Q: The target is a DUF7674 family protein from Pseudomonas: MSHSSMPRLESIPAFYEFVRSAFPDIATKANRKYFDEWGDPLPQFEYSWFHSLANALNVQMNRGVAPGNHLPLFTLISDALGDCSAEVRNCIDVSFVENLFWQVPADKAEGYWQQLPDPLKQLYLQFHRRAPA

The starting minibinder has 81 residues: SPKVPPEEIQAMLAEIKEMRDALAAEIFRPHPDKELLVEQLADFKEAVDEAREAGAPAKDLAFLDRVYDTQSHLVGLRLAK

Predicted starting complex, target first:
């Protein structure tokens, strides 16, 4: 009655586990990218993992995977952004969104951009000053 | 044969791993020190070059070159902000 039924995501490890359990297939691809980029876990593994998640999605875009396949993941991340700690918000902003669309040609980025939730678009535009397409 | 004993090469590689971890920690800070990023990236590259001259294994060097590429890209993003 007096408690919230929607607990705030307060830590990066909790956010990481939430995303990984909800989206195991892309999380496996993110782990492979992480290994390719770093070799073994950094001390802040769960924070930096979101950079590798963005790169795994960039590979999916380059391979022509339809945006609808990953829209639920973008929606989950956008929903977390609306009700999370400053630490988790910074992770989504710096680790994930800044790297999203890296080395993705405009024609392959366009469909993803059009479906990207507005809170994530705003973070992207605040940093990059232009859309990827 | 290597120019430097294998145990010294392993110490160099362990030090480079610590440098990787330190630079990554700064890269992912909310408000990184941009001058420190530039310095740490250069120090990382210099340490890899020293390990190359010492005769570190080709597979370790290829991996460290990929790490450098990753960190160089990330530093570039942080400097642009």
């Amino acid at each position: 009655m007096s408690h919230s039924s929607m607990p705030r995501l307060e830590s990066i490890p909790a956010f990481y586990e939430f995303v990984r359990s909800a989206f195991p297939d892309i999380a496996t691809k993110a782990n492979r990218k992480y290994f390719d980029e770093w070799g073994d876990p950094l001390p802040q593994f769960e924070y930096s993992w979101f950079h590798s998640l963005a790169n795994a999605l960039n590979v999916q875009m380059n391979r022509g995977v339809a945006p609808g396949n990953h829209l639920p993941l973008f929606t989950l991340i956008s929903d977390a952004l609306g009700d999370c700690s400053a630490e988790v918000r910074n992770c989504i902003d710096v680790s994930f969104v800044e790297n999203l669309f890296w080395q993705v040609p405009a024609d392959k980025a366009e469909g993803y951009w059009q479906q990207l939730p507005d809170p994530l678009k705003q973070l992207y535009l605040q940093f990059h000053r232009r859309a990827p397409a | 044969s290597p120019k430097v004993p294998p145990e010294e090469i392993q110490a160099m590689l362990a030090e480079i791993k610590e440098m990787r971890d330190a630079l990554a920690a700064e890269i992912f800070r909310p408000h990184p020190d941009k001058e420190l990023l530039v310095e740490q990236l250069a120090d990382f590259k210099e340490a890899v070059d020293e390990a190359r001259e010492a005769g570190a294994p080709a597979k370790d060097l290829a991996f460290l070159d990929r790490v450098y590429d990753t960190q160089s890209h990330l530093v570039g993003l942080r400097l642009a902000k």

Where do they meet?

A: The binder's first and third helices flank target Trp38. The first also meets target Asp40, Leu42 and Tyr47, while the third reaches target Glu98, Asn99, Trp102 and Phe127. All structures and binding effects here are computed, not measured.

Q: Each trial edits the template, the best binder so far. Any binding penalty from leucine 74 to arginine?

A: Yes, a predicted penalty. Leu74, in the third helix, rests against target Trp38 and His51, and with arginine the binder cannot be placed reliably. A charge probably fits poorly where leucine covers these rings.

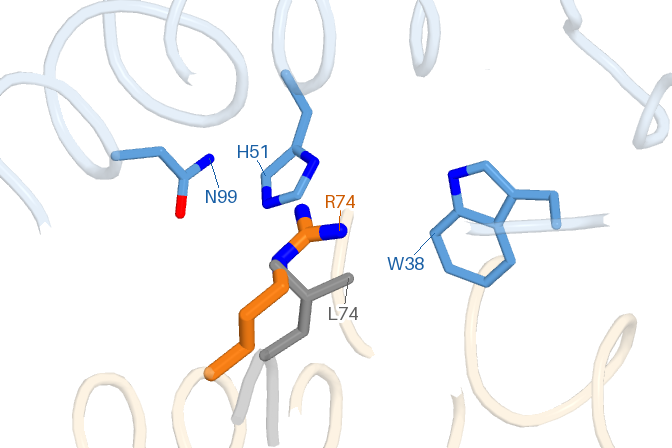
Leucine 74 to arginine, old side chain gray and new orange, with target Trp38, His51 and Asn99 in blue. Only one of the repeated predictions is pictured each time, with dashes for its possible hydrogen bonds; the description keeps to bonds found in a majority of the models.

Q: Is binding lower or higher after leucine 77 to valine?

A: Neither; the prediction is essentially the same. Both side chains reach target Phe127 from the third helix, so the smaller one seems sufficient here. The template keeps leucine.

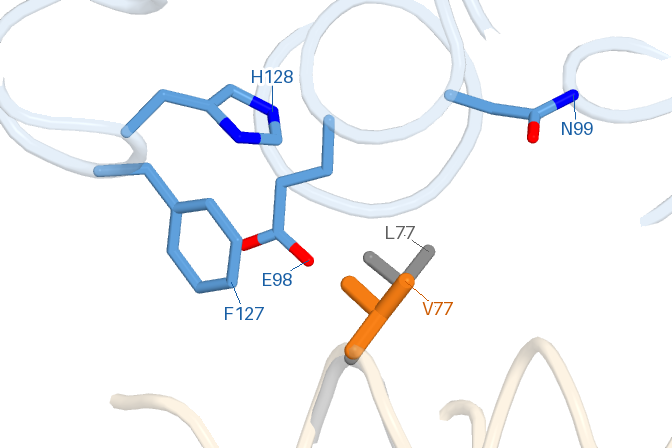
Leucine 77 to valine, with target Glu98 and Phe127.

Q: Does the lysine 81 to arginine variant hold onto the target as well as before?

A: Yes, it is predicted to hold even better, and it becomes the template. At the binder's tip, lysine only grazes target Phe127. Arginine lies against that ring and forms salt bridges with target Asp93 and Glu98, probably because its broad guanidinium group can span both acids. Binder Arg66 also gains a hydrogen bond to the target's Asp36 backbone.

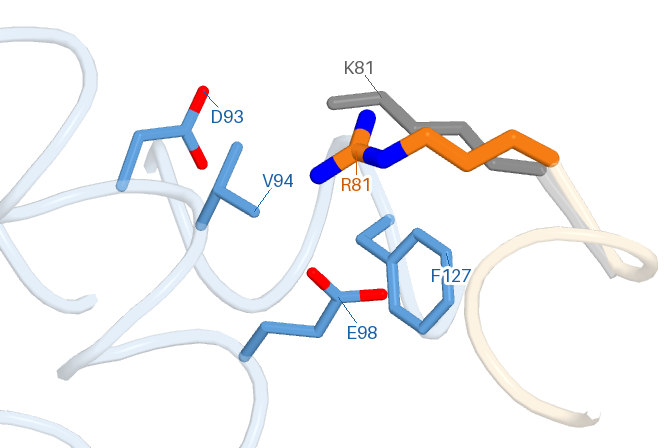
Lysine 81 to arginine, with target Asp93, Glu98 and Phe127.

Q: Does phenylalanine 28 to methionine, with arginine 78 to methionine, give better affinity than the template has?

A: No, far poorer predicted affinity, with no dependable bound arrangement. In the first helix, Phe28 touches target Trp38, Tyr47 and Ser48. In the third, Arg78 touches target Val94 and pairs with Glu98. Losing either the ring or the charge could be responsible.

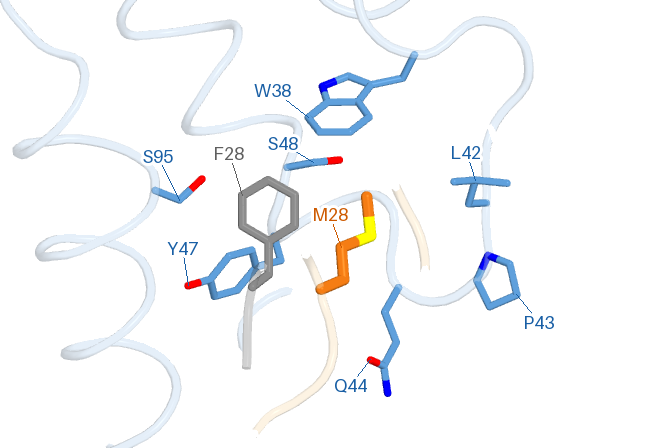
Phenylalanine 28 to methionine, with target Trp38, Tyr47 and Ser48.

Q: Should the aspartate 21 to phenylalanine variant bind worse than the template?

A: Yes, it is expected to bind worse. This first-helix position trades target Pro43 for Asp40 and Leu42. Meanwhile, binder Arg20 loses its packing against target Trp38 and Leu42 and its hydrogen bond to the Asp40 backbone, suggesting that the ring displaces a useful neighbour.

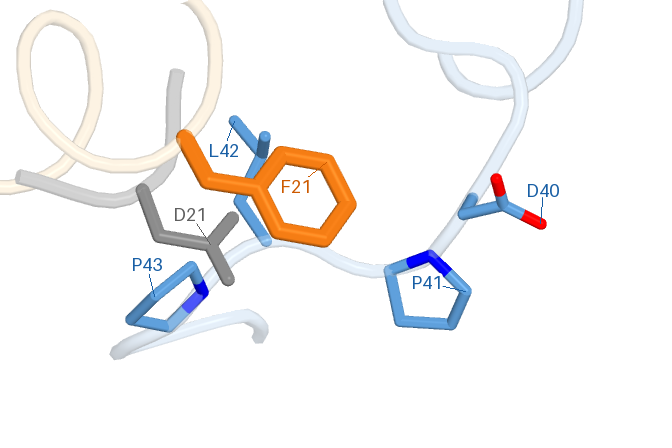
Aspartate 21 to phenylalanine, with target Asp40, Leu42 and Pro43.

Q: After arginine 20 to aspartate and histidine 73 to leucine, how well does it bind?

A: Far less well, by prediction, and its placement is uncertain. Arg20 hydrogen-bonds to the backbone of target Trp38 and Asp40, while His73, in the third helix, leans on target Trp102. Aspartate cannot donate those bonds and may repel Asp40, but either edit could be at fault.

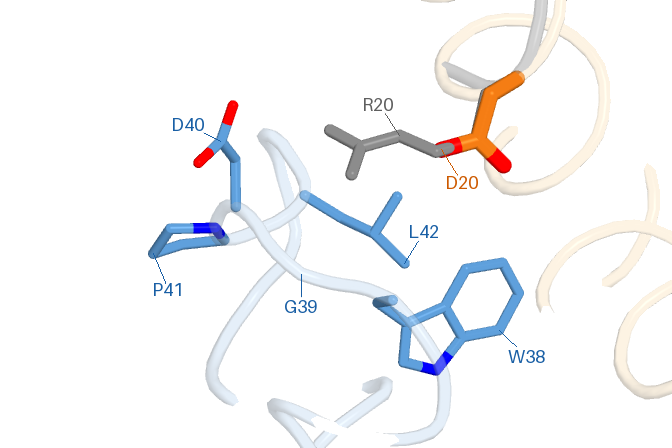
Arginine 20 to aspartate, overlaid on the earlier design's pose, with target Trp38 and Asp40.

Q: Any binding penalty from arginine 81 to tyrosine?

A: Yes, a large predicted penalty. Tyrosine still meets target Phe127 but gives up the salt bridges to Asp93 and Glu98. Aromatic contact apparently cannot replace that charge pairing.

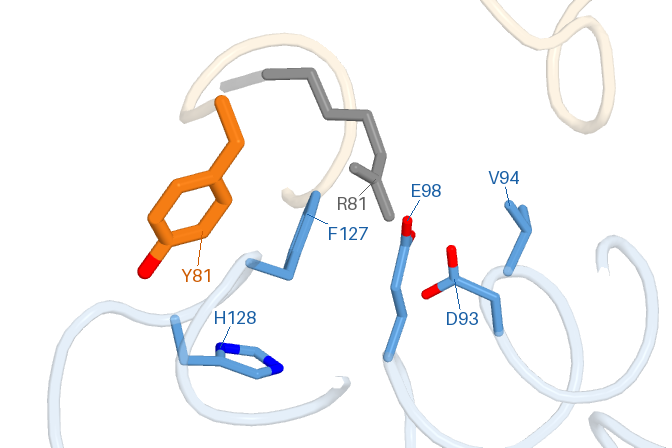
Arginine 81 to tyrosine, with target Asp93, Glu98 and Phe127.

Q: Is binding lower or higher after arginine 20 to tyrosine?

A: Much lower, as modelled, and no reliable complex emerges. Arginine lies along target Trp38 and Leu42 while bonding to the nearby backbone. A rigid, neutral ring probably cannot follow that path.

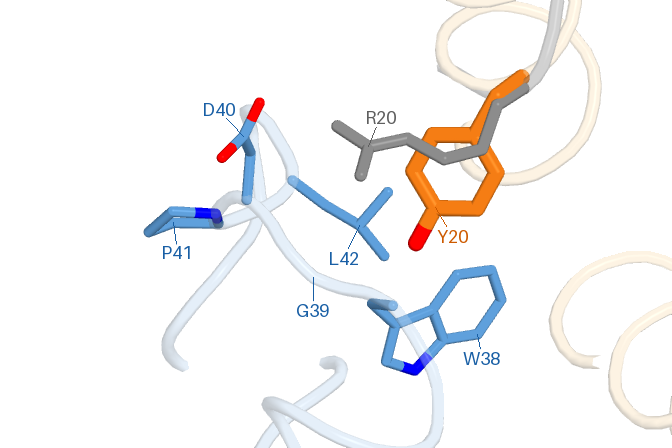
Arginine 20 to tyrosine, overlaid on the earlier design's pose, with target Trp38, Asp40 and Leu42.

Q: Does the histidine 73 to arginine variant hold on as well as before?

A: Yes, and even better in the prediction, so Arg73 joins the template. Histidine at this stage only rests against target Trp102. Arginine keeps that contact and hydrogen-bonds to target Asn99, plausibly helped by its longer reach, although binder Arg66 loses its bond to target Asp36.

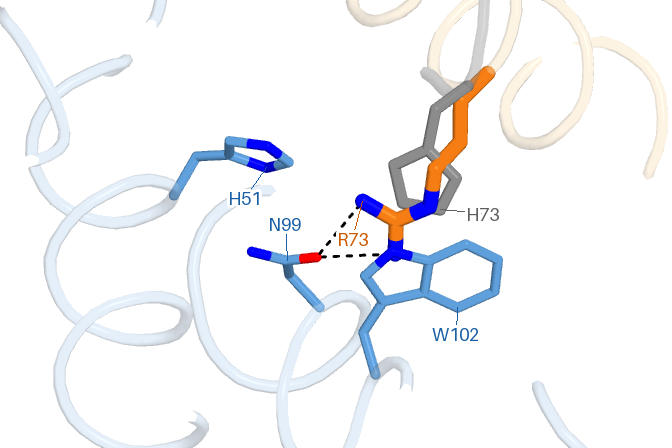
Histidine 73 to arginine, with target Asn99 and Trp102.

Q: Does arginine 20 to lysine give better affinity than the template has?

A: No, about equal predicted affinity, so arginine stays. Lysine loses the packing against target Trp38 and Leu42 and the salt bridge arginine now makes with Asp40. It keeps the positive charge and the hydrogen bond to the Trp38 backbone, which may be what matters most.

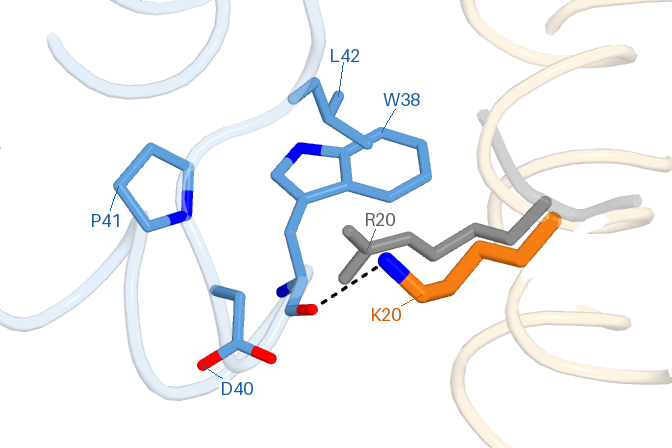
Arginine 20 to lysine, with target Trp38, Asp40 and Leu42.

Q: Should the arginine 73 to methionine variant bind worse than the template?

A: Yes, it is predicted to bind far worse. Methionine preserves contact with target Trp102 but loses the hydrogen bond to Asn99, suggesting that a long side chain needs a polar tip here.

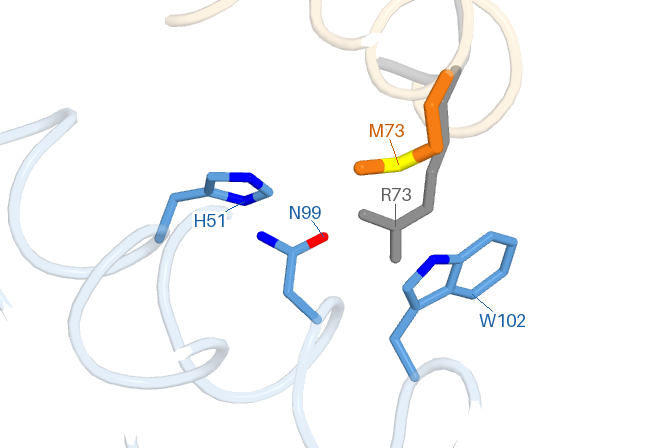
Arginine 73 to methionine, with target Asn99 and Trp102.

Q: After phenylalanine 28 to tyrosine, how well does it bind?

A: It is expected to bind about as well as before. Either ring sits against target Gln44, Tyr47 and Ser48, and the hydroxyl seems to add little. The template keeps phenylalanine.

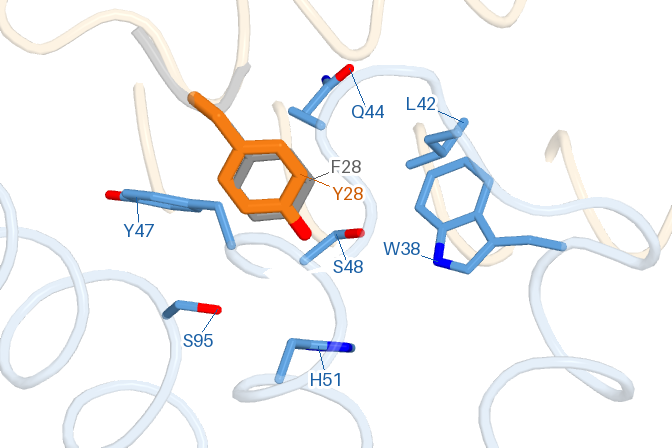
Phenylalanine 28 to tyrosine, with target Gln44, Tyr47 and Ser48.

Q: Any binding penalty from arginine 73 to glutamate?

A: Yes, a large computed penalty. Glutamate touches target Trp102 and even hydrogen-bonds to it, but the bond to Asn99 disappears. A negative charge may also be unwelcome on this acidic target surface.

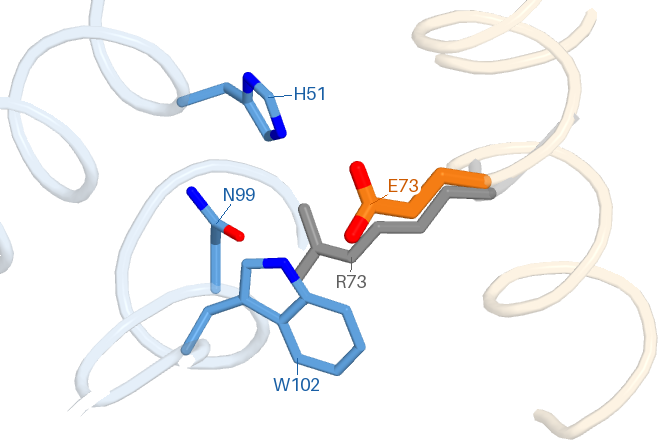
Arginine 73 to glutamate, with target Asn99 and Trp102.

Q: Is binding lower or higher after aspartate 21 to leucine plus arginine 66 to tyrosine?

A: Predicted binding is much lower. Position 21 leaves target Pro43 and only skims Leu42, while position 66, in the third helix, loses its faint contact with target Asp36. Binder Arg20 again stops packing against target Trp38 and Leu42, echoing the phenylalanine trial at 21, though neither edit is isolated here.

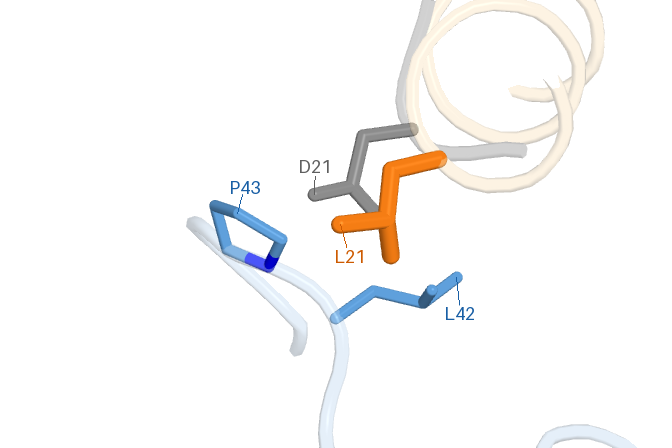
Aspartate 21 to leucine, with target Leu42 and Pro43.

Q: With arginine 66 to glutamate and valine 67 to alanine, does the binder hold on as well as before?

A: No, it is modelled as holding far less well. Arg66 brushes target Asp36 and Val67 touches target Trp38, but neither replacement makes a lasting contact. Charge repulsion, lost hydrophobic packing or both could explain it.

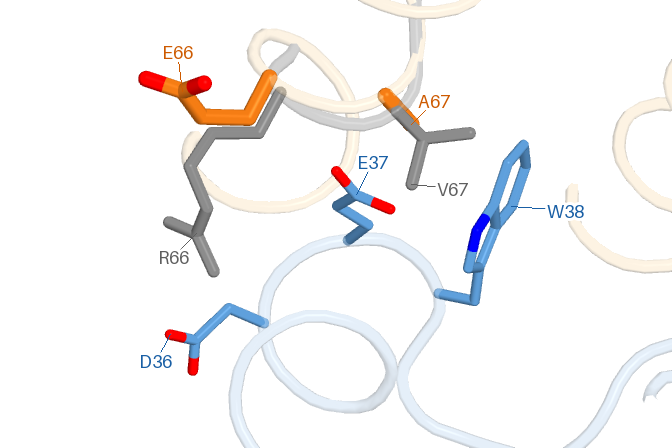
Arginine 66 to glutamate and valine 67 to alanine, with target Asp36, Glu37 and Trp38.

Q: Does arginine 20 to valine, with phenylalanine 28 to tyrosine, give better affinity than the template has?

A: No, far poorer predicted affinity. Val20 retains only target Leu42, losing Trp38 and the Asp40 salt bridge, while Tyr28 still meets target Tyr47 and Ser48. Since the tyrosine edit alone is about neutral, valine is the likely cause.

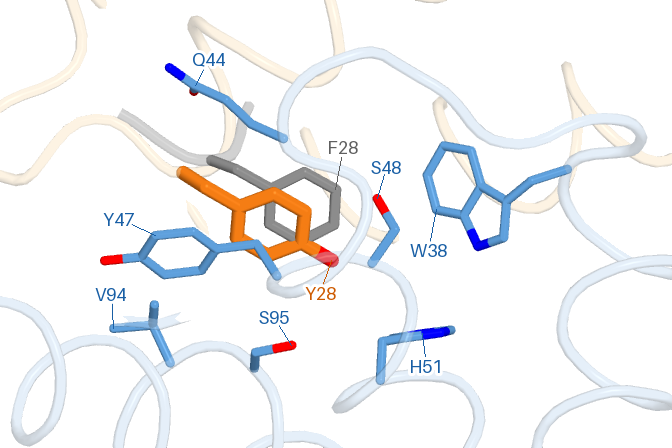
Phenylalanine 28 to tyrosine, with target Trp38, Tyr47 and Ser48.

Q: Should a variant with alanine 62 to aspartate and phenylalanine 63 to glutamine bind worse than the template?

A: No, it is expected to bind better, and both third-helix edits carry forward. Gln63 gives up phenylalanine's contact with target Trp38, keeps Gly39 and hydrogen-bonds to the Asp36 backbone. Binder Arg20 and Arg66 also gain bonds to the target backbone, at Pro41 and Asp36 respectively. An amide may suit this stretch of backbone, but Asp62 could contribute despite having no stable target contact.

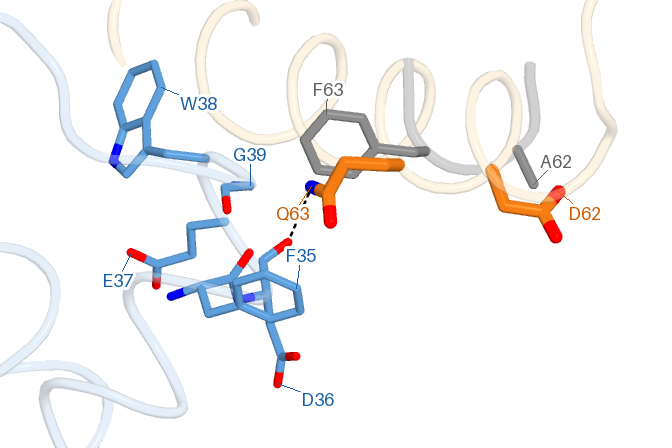
Alanine 62 to aspartate and phenylalanine 63 to glutamine, with target Asp36, Trp38 and Gly39.

Q: After leucine 77 to isoleucine, how well does it bind?

A: Far less well, by prediction. Isoleucine keeps target Phe127 but trades Glu98 for Trp102. Binder Arg81 loses its salt bridge to target Asp93, and binder Gln63 its bond to target Asp36. Valine also branches near the backbone and is tolerated in the starting design, so branching alone does not explain this; the present interface may be more sensitive to shape.

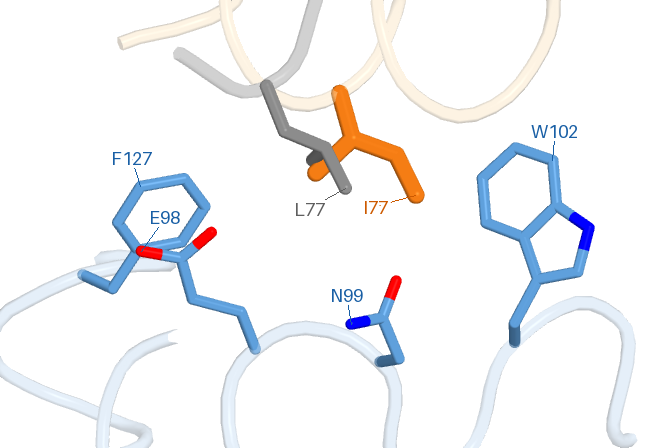
Leucine 77 to isoleucine, with target Glu98, Trp102 and Phe127.

Q: Any binding penalty from arginine 81 to histidine?

A: Yes, a predicted penalty. Histidine stays against target Phe127 but loses Val94 and the salt bridges to Asp93 and Glu98, probably because it is shorter and mostly uncharged. Binder Arg20 also loses contacts, including its salt bridge to target Asp40.

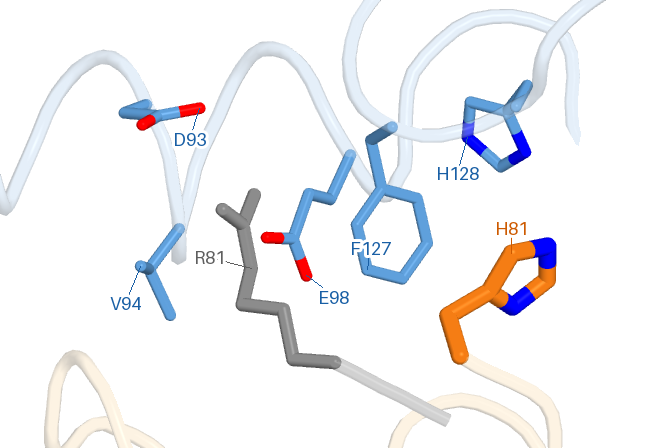
Arginine 81 to histidine, with target Asp93, Glu98 and Phe127.

Q: Which design is best overall?

A: The one combining lysine 81 to arginine, histidine 73 to arginine, alanine 62 to aspartate and phenylalanine 63 to glutamine. It is predicted to bind far better than the start, with a confidently modelled interface.

Its sequence is: SPKVPPEEIQAMLAEIKEMRDALAAEIFRPHPDKELLVEQLADFKEAVDEAREAGAPAKDLDQLDRVYDTQSRLVGLRLAR

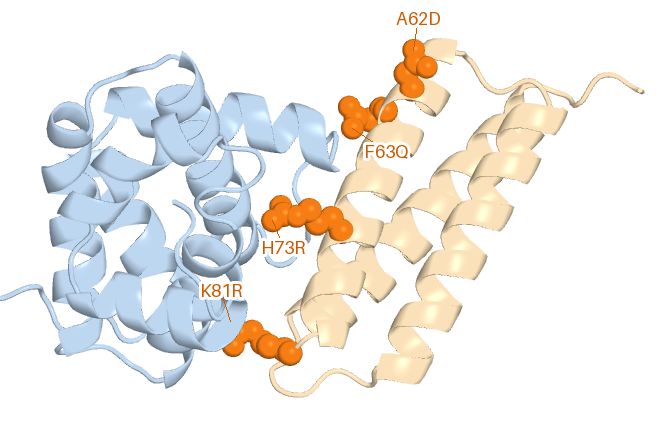
The final complex, target pale blue and binder pale orange, with side chains that differ from the start as orange spheres.

Q: What does this target want from a binder?

A: The predictions favor long, positive hydrogen-bond donors: arginine at 81 for target Asp93 and Glu98, arginine at 73 for target Asn99 and Trp102, and arginine or lysine at 20 for the target's Trp38 backbone. For packing, they favor leucine at 74 against target Trp38 and His51, leucine at 77 against target Phe127, and phenylalanine or tyrosine at 28 against target Tyr47. Binder Gln63, bonding to the target backbone, is favored together with Asp62.

They disfavor arginine at 74, isoleucine at 77, tyrosine at 20, methionine or glutamate at 73, and tyrosine or histidine at 81. Bulky hydrophobic residues at 21 also look unfavorable, apparently because they unsettle binder Arg20.